Client: What is the target, and where is the site?

Consultant: It is a DUF4258 domain-containing protein from the Parcubacteria group, possibly just one domain of it. The site spans several strands, the end of a helix and nearby loops, including the acidic N-terminus.

Client: I am starting from a nanobody, with both chains numbered sequentially rather than by an antibody scheme.

Target: MAEDLPIIFSRHALLKLEHRNLTKEMVVAVITKPSYLILAGDKFHAYRRLGKLYLKVIFVRTTNVIIVLTQHFVKKVP

Starting nanobody: QVQLVESGGGLVQAGDSLRLSCAASGRTLGLPLMAWFRQAPGKEREFVAAILWISTTTYYADSVRGRFTISKDNAKNTVNLRMNSLKSEDTAIYYCAAALALRDPDNIPASDFKYWGQGTQVTVSS

The predicted pose of the binder on its target:
Amino acid sequence: MAEDLPIIFSRHALLKLEHRNLTKEMVVAVITKPSYLILAGDKFHAYRRLGKLYLKVIFVRTTNVIIVLTQHFVKKVP
Amino acid sequence: QVQLVESGGGLVQAGDSLRLSCAASGRTLGLPLMAWFRQAPGKEREFVAAILWISTTTYYADSVRGRFTISKDNAKNTVNLRMNSLKSEDTAIYYCAAALALRDPDNIPASDFKYWGQGTQVTVSS
């Protein structure tokens, strides 16, 4: 409850969800239960395995919210 | 830099509970993973529990699952370990640690952690 920050999506991320036939629920699962998570600069790169691919989500964290910037499938983690 | 300071260790009886706290300071925003490790005399440092800083997802070593609970307070930049049903084999120096990445949720080795506290002694007598 108070421990989880709300997750909001940028306009770009919302357009990419629709274009790529992805759901917000899929993205939230990557953020909360990643297979791999790294902070690169000021952006988090999270990966969750889905079959033979990974769903990659790039997001930033402020003190109050998580903002999803983009998401797409990739073949492997770094 | 990040500084980590553990507190709450002490001498307790088997079956007792104890709560450890880890205060994080410095550039702590954005660190993905916080963990507790422990080291008994003559043994290697072993993983106890970890928590994602950005969510409430937790990870536990099998030896402590169901007895220990890791939690965090993002506003205070603290991570806590509540230890219930303590056993003599839980006797160790407990270390708070932070990592720049979660690389494998099923195997969280000490070598992945960049920042370490000085440790707090927990001694469980029977």

Consultant: Every structure and outcome here comes from computation, not from measurement. Each candidate is compared with the working design, the best one so far.

Client: What does mutating the nanobody's leucine 100 to histidine do, in CDR3?

Consultant: It ranks about the same, so the working design stays. Leu100 only grazes the target's Ile38 and Leu39, while His100 makes a backbone-to-backbone hydrogen bond with Leu39. The nanobody's Asn74 also meets the target's Glu3, but its Asp73 nears that same negative charge, possibly offsetting the gains.

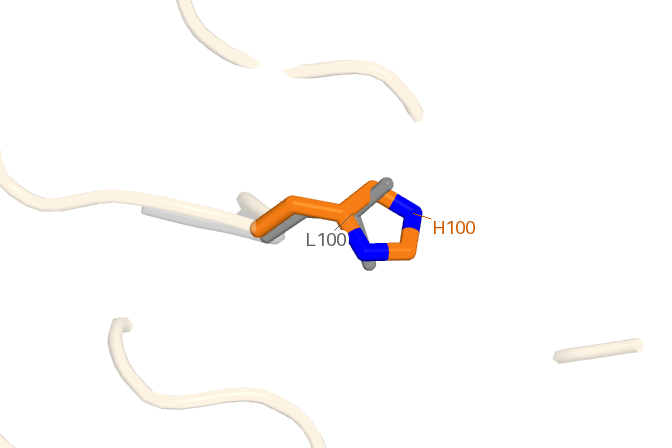
Leucine 100 to histidine, with no target residue near enough to draw; close-ups show the old side chain in gray, the new in orange and target residues in blue. Only one of the repeated predictions is pictured each time, with dashes for its possible hydrogen bonds; the text follows the consensus of the predictions, so the two can differ.

Client: And threonine 57 to asparagine, in CDR2?

Consultant: The predicted effect is negative. Thr57 hydrogen-bonds to the backbone of the target's Thr32, whereas Asn57 only brushes Thr32 and Lys33. Asparagine is polar too, but its longer side chain probably misplaces the bonding group.

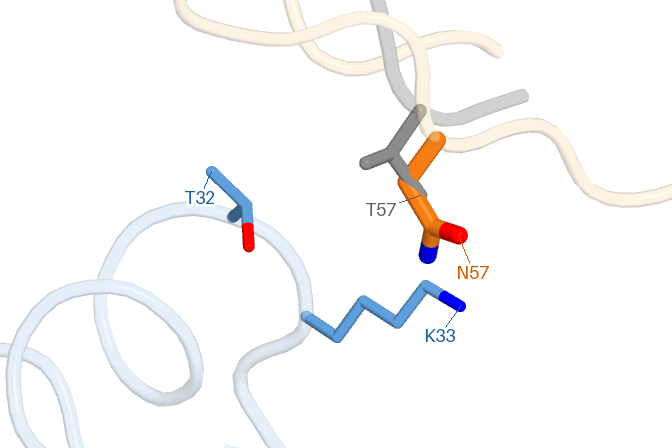
Threonine 57 to asparagine, with the target's Thr32 and Lys33.

Client: How about leucine 102 to phenylalanine, in CDR3?

Consultant: That is a poorer predicted binder. Phe102 keeps the backbone pairing with the target's Leu37 and adds packing on Pro34 and Leu37, but the nanobody's Ile54 loses touch with the target's Arg61. Fitting the ring may shift the neighbouring loop.

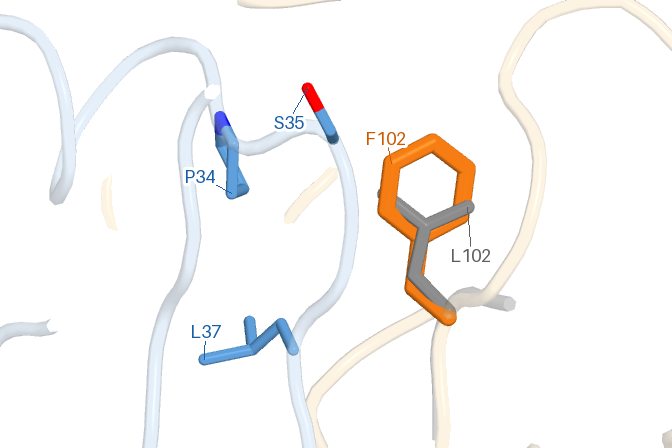
Leucine 102 to phenylalanine, with the target's Pro34, Ser35 and Leu37.

Client: What about its neighbour, alanine 101 to proline?

Consultant: It ranks worse. Ala101 rests against the target's Ile38, while Pro101 hardly reaches Leu37 or Ile38. Proline restricts the backbone, which probably suits a stretch lying along a target strand poorly.

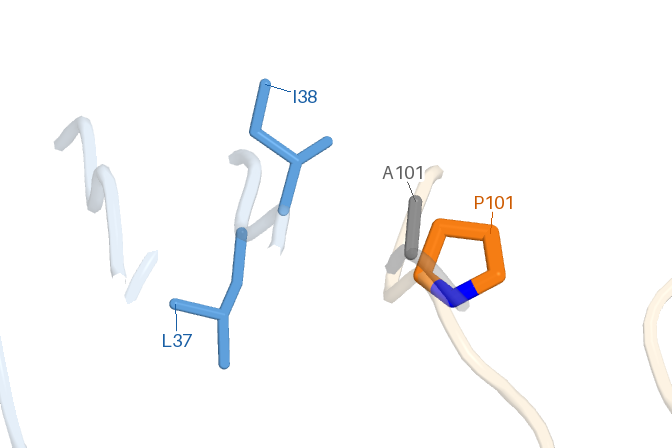
Alanine 101 to proline, with the target's Leu37 and Ile38.

Client: Further along CDR3, proline 105 to phenylalanine?

Consultant: The predicted effect is strongly negative. Pro105 sits against the target's Ser35, and with Phe105 no reliable binding arrangement emerges. The loop may need proline's rigidity or compactness, though there are no new contacts to check that against.

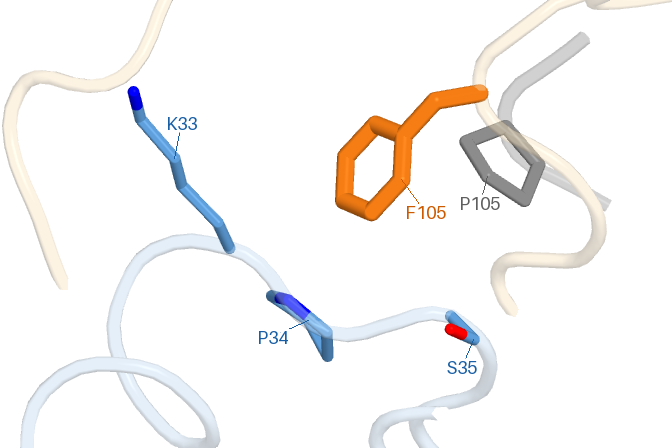
Proline 105 to phenylalanine, with the target's Lys33, Pro34 and Ser35.

Client: What happens with lysine 114 to glutamine, also in CDR3?

Consultant: The predicted effect is neutral, and the mutation is not kept. Neither residue touches the target consistently, so the charge seems unimportant. The nanobody's Pro32 picks up a contact with the target's Leu39, to no evident benefit.

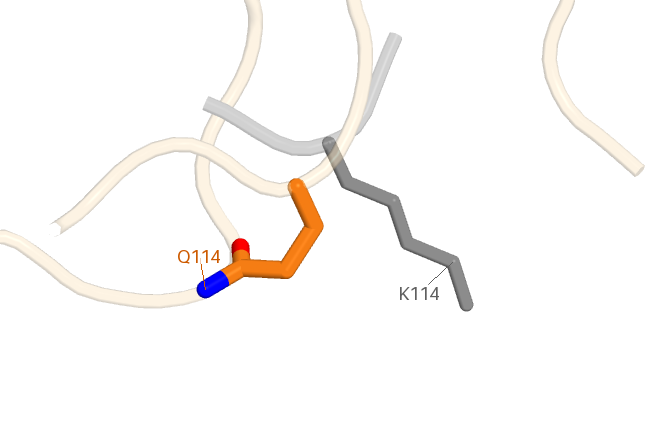
Lysine 114 to glutamine, with no target residue near enough to draw.

Client: Suppose we combine isoleucine 54 to methionine with serine 55 to aspartate, in CDR2?

Consultant: This candidate ranks far worse. Ile54 lies against the target's Phe44, Phe59 and Arg61, and Ser55 against Thr32; the mutant has no dependable placement. A longer chain at 54 or a poorly solvated charge at 55 could be responsible.

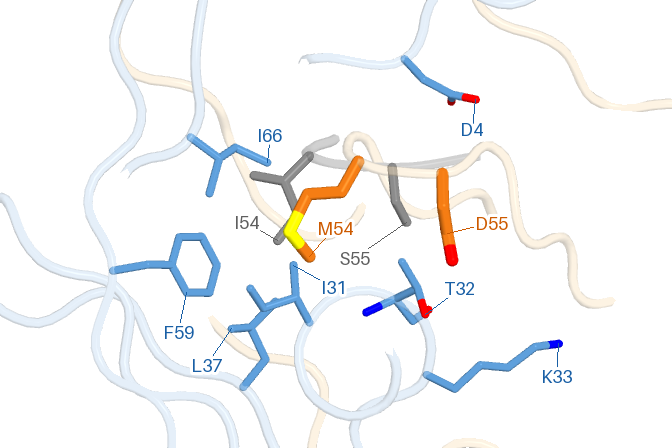
Isoleucine 54 to methionine and serine 55 to aspartate, with target residues including Asp4, Thr32, Leu37 and Phe59.

Client: And serine 55 to aspartate with arginine 103 to tyrosine, in CDR3?

Consultant: It is a much poorer predicted binder, and its position on the target is uncertain. Besides altering the contact with Thr32, it removes Arg103, which both hydrogen-bonds to and lies against the target's Tyr36. Asp55 is common to this pair and the previous one, making it a suspect, but neither isolates it.

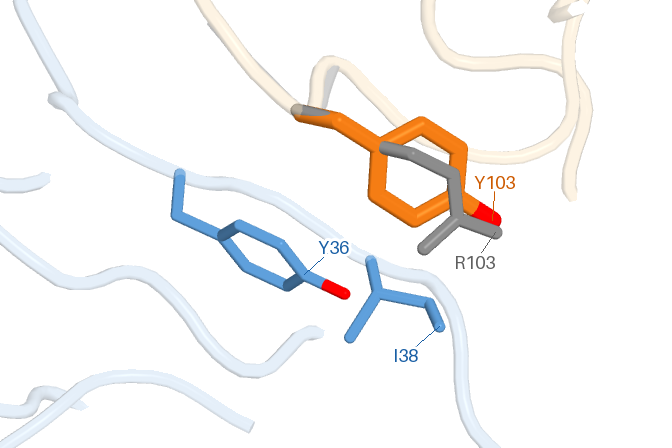
Arginine 103 to tyrosine, laid onto the earlier design's pose, with the target's Tyr36 and Ile38.

Client: What about leucine 52 to tyrosine plus threonine 56 to aspartate, both in CDR2?

Consultant: The ranking is essentially unchanged, so neither is carried forward. Leu52 touches the target's Pro34; Tyr52 also reaches Ile31, Thr32 and Leu37, and hydrogen-bonds to the Ile31 backbone. Meanwhile, Asp56 gives up threonine's hydrogen bonds to the target's Asp4, touches Ala2 instead of Glu3, and puts like charges together near Asp4. The nanobody's Ile54 also leaves Arg61. Gains and losses may cancel.

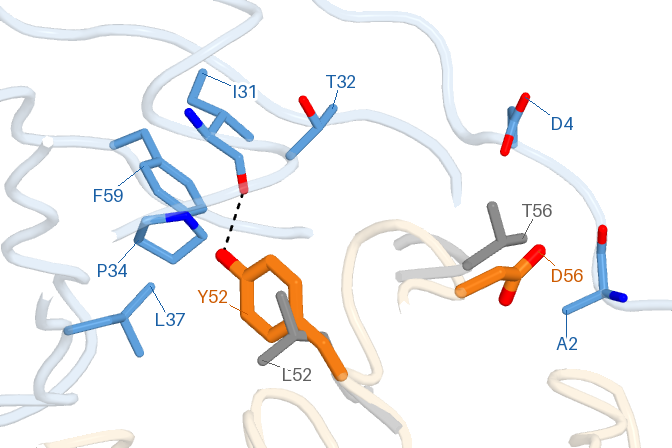
Leucine 52 to tyrosine and threonine 56 to aspartate, with target residues including Ala2, Asp4, Ile31 and Pro34.

Client: How does leucine 33 to isoleucine, in CDR1, fare with isoleucine 54 to threonine?

Consultant: The pair ranks far better and becomes the working design. Position 33 has no stable target contact either way. Thr54 keeps the packing on the target's Phe44 and Phe59 but releases Arg61, which now hydrogen-bonds with the backbone of the nanobody's Trp53. Leu52 gains packing on the target's Leu37, and Thr56 on Asp4. The smaller threonine may let CDR2 settle closer, but Ile33 could contribute from within the nanobody, so the credit stays with the pair.

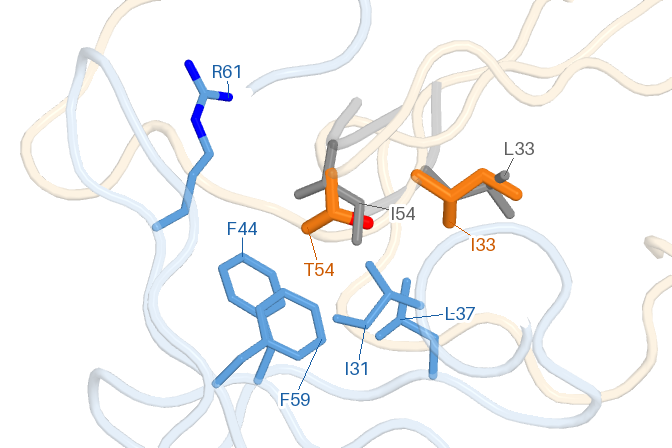
Isoleucine 54 to threonine and leucine 33 to isoleucine, with the target's Ile31, Leu37, Phe44, Phe59 and Arg61.

Client: On that design, what does glycine 30 to serine do, in CDR1?

Consultant: It ranks about level and is left out. Both residues only skim the target's Leu39 and Phe44, so a small side chain seems tolerated at this edge. The nanobody's Leu52 loses its Leu37 contact without apparent cost.

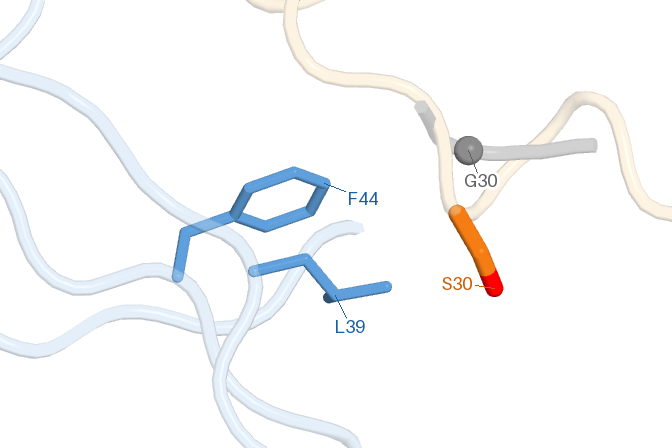
Glycine 30 to serine, with the target's Leu39 and Phe44.

Client: And leucine 100 to histidine in this background?

Consultant: Here the predicted effect is positive, and His100 joins the working design. Leucine and histidine now make the same backbone hydrogen bond with the target's Leu39, so the contacts don't explain the gain. A mutation that is neutral in one background can evidently matter in another.

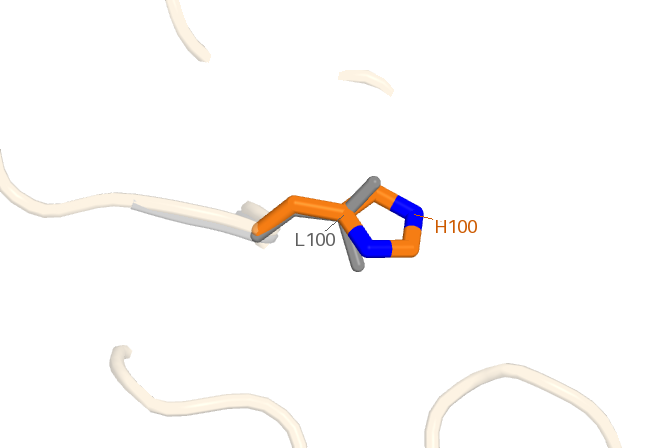
Leucine 100 to histidine, with no target residue near enough to draw.

Client: What about phenylalanine 113 to methionine, in CDR3?

Consultant: That candidate ranks worse. Neither side chain holds a contact with the target, so the interface offers no explanation. The ring may help support the loop's shape.

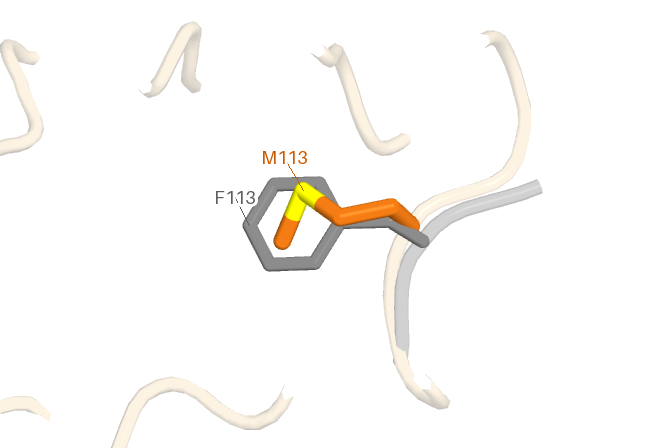
Phenylalanine 113 to methionine, with no target residue near enough to draw.

Client: And leucine 52 to phenylalanine?

Consultant: The predicted effect is strongly negative. Leu52 nestles against the target's Pro34 and Leu37, but Phe52 yields no trustworthy complex. Size alone is a doubtful explanation, since tyrosine is accommodated in the earlier pair. Tyrosine's hydrogen bond, or the different neighbouring residues, might make the difference.

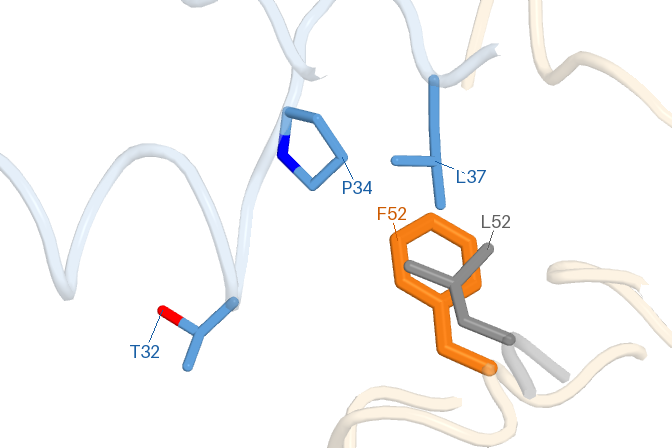
Leucine 52 to phenylalanine, with the target's Thr32, Pro34 and Leu37.

Client: What of leucine 31 to isoleucine, in CDR1, with threonine 56 to arginine?

Consultant: Together they make a much poorer predicted binder. Position 31 loses its faint contact with the target's Leu39. Arg56 keeps the backbone hydrogen bond to the target's Asp4 and bonds to the Ala2 backbone, but loses threonine's other bond to Asp4 and its packing on Ala2 and Glu3. The nanobody's Ser55 gains a bond to the Thr32 backbone, while its Pro32, Leu52 and Trp53 lose packing on Leu39, Leu37 and Arg61, respectively. Arginine looks suited to an acidic segment, yet forms no salt bridge; either mutation could be the cause.

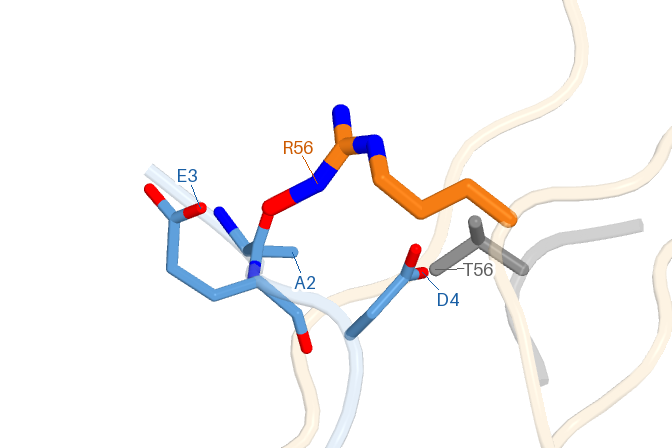
Threonine 56 to arginine, with the target's Ala2, Glu3 and Asp4.

Client: And threonine 56 to isoleucine with leucine 102 to valine?

Consultant: This ranks far worse, with no convincing fit to the target. Isoleucine lacks the hydroxyl that Thr56 offers the target's Asp4, and valine branches right beside the backbone that pairs with the target's Leu37. Either could disturb an anchor.

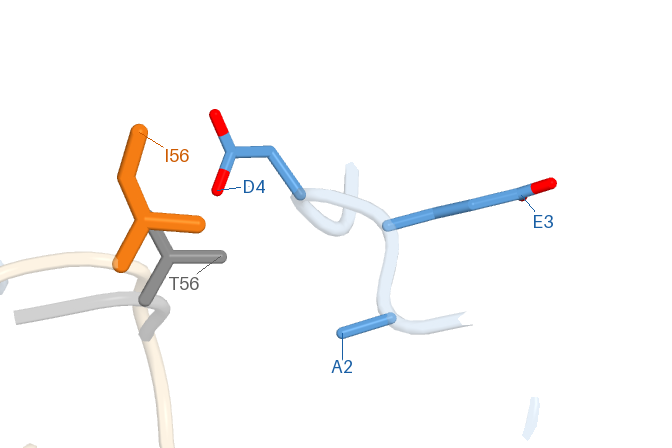
Threonine 56 to isoleucine, with the target's Ala2, Glu3 and Asp4.

Client: What does histidine 100 to phenylalanine do?

Consultant: Its predicted effect is negative. Phe100 retains the backbone bond to the target's Leu39 and adds packing there, so the contacts don't account for the drop. Histidine outranks both leucine and phenylalanine in this background, suggesting that its polarity helps.

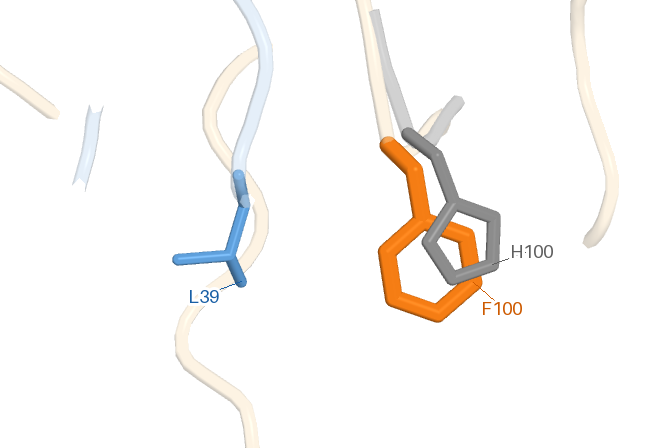
Histidine 100 to phenylalanine, with the target's Leu39.

Client: How about the nanobody's proline 32 to alanine, in CDR1?

Consultant: It is a better predicted binder and becomes the working design. Pro32 touches the target's Leu37, Leu39 and Phe44, while Ala32 keeps only Leu37. The nanobody's Leu29 now packs on Arg61, His100 packs on Leu39, and Ser55 hydrogen-bonds to the backbone of the target's Thr32, although Leu52 and Trp53 lose packing on Leu37 and Arg61. A smaller, less constrained residue may let the loops seat more comfortably.

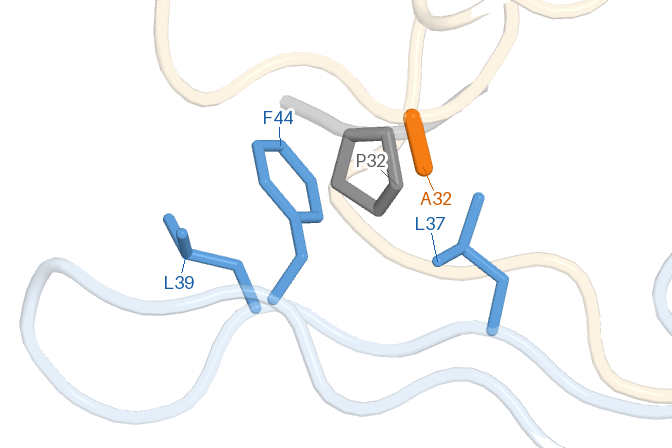
Proline 32 to alanine, with the target's Leu37, Leu39 and Phe44.

Client: And leucine 52 to histidine with tyrosine 59 to phenylalanine, in CDR2?

Consultant: The pair ranks far worse and has no well-defined place on the target. Beforehand, Leu52 presses on the target's Pro34 and Tyr59 just grazes it. Histidine may suit that nonpolar contact poorly, but the loss of the Tyr59 hydroxyl cannot be excluded.

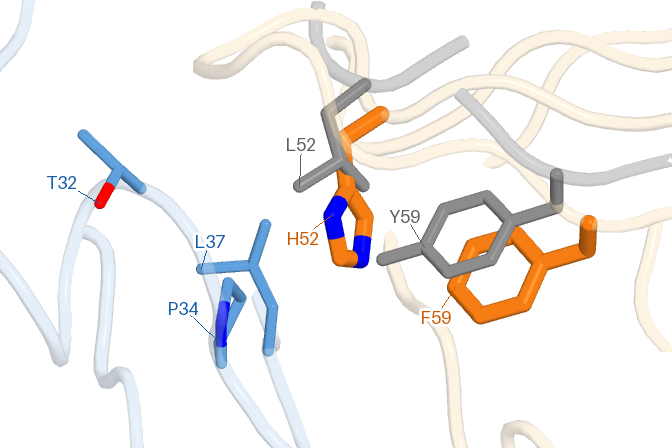
Leucine 52 to histidine and tyrosine 59 to phenylalanine, with the target's Thr32, Pro34 and Leu37.

Client: Which design comes out best overall?

Consultant: The one carrying proline 32 to alanine, leucine 33 to isoleucine, isoleucine 54 to threonine and leucine 100 to histidine. It ranks far better than the start, and its interface is predicted with confidence.

Final nanobody: QVQLVESGGGLVQAGDSLRLSCAASGRTLGLAIMAWFRQAPGKEREFVAAILWTSTTTYYADSVRGRFTISKDNAKNTVNLRMNSLKSEDTAIYYCAAAHALRDPDNIPASDFKYWGQGTQVTVSS

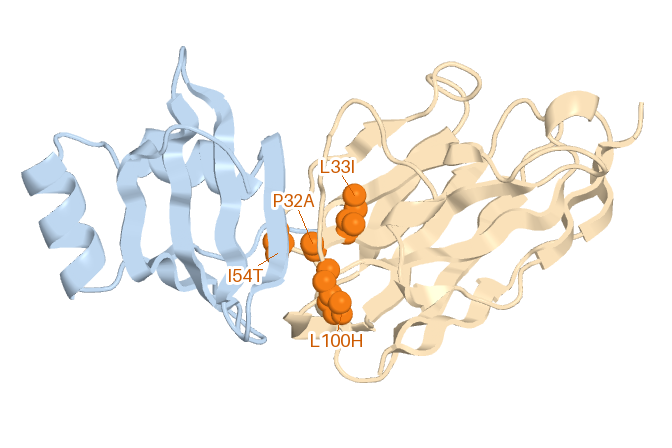
The whole final complex, with the target in pale blue, the nanobody in pale orange and side chains that differ from the start as orange spheres.

Client: So what does this target want from a binder?

Consultant: The predictions favor a CDR3 that pairs with the target's strand, using the backbones of His100 and Leu102 to bond to Leu39 and Leu37. Alongside, small Ala101 fits against Ile38, Arg103 engages Tyr36, and compact Pro105 meets Ser35.

In CDR2 they favor leucine at 52 against the target's Pro34, the Trp53 backbone bonded to Arg61, and a run of small hydroxyl-bearing residues. Thr54 lies on Phe44 and Phe59, Ser55 and Thr57 bond to the Thr32 backbone, and Thr56 bonds to Asp4. In CDR1 they favor alanine at 32 against Leu37, and Ile33, whose support comes only jointly with Thr54.

They disfavor phenylalanine at 52, 100, 102 or 105, proline at 101, asparagine at 57 and methionine at 113. Aspartate at 55, and arginine or isoleucine at 56, also warrant caution, though that evidence comes only from paired mutations. Overall, the predictions favor well-placed hydrogen bonds and close fit over extra bulk.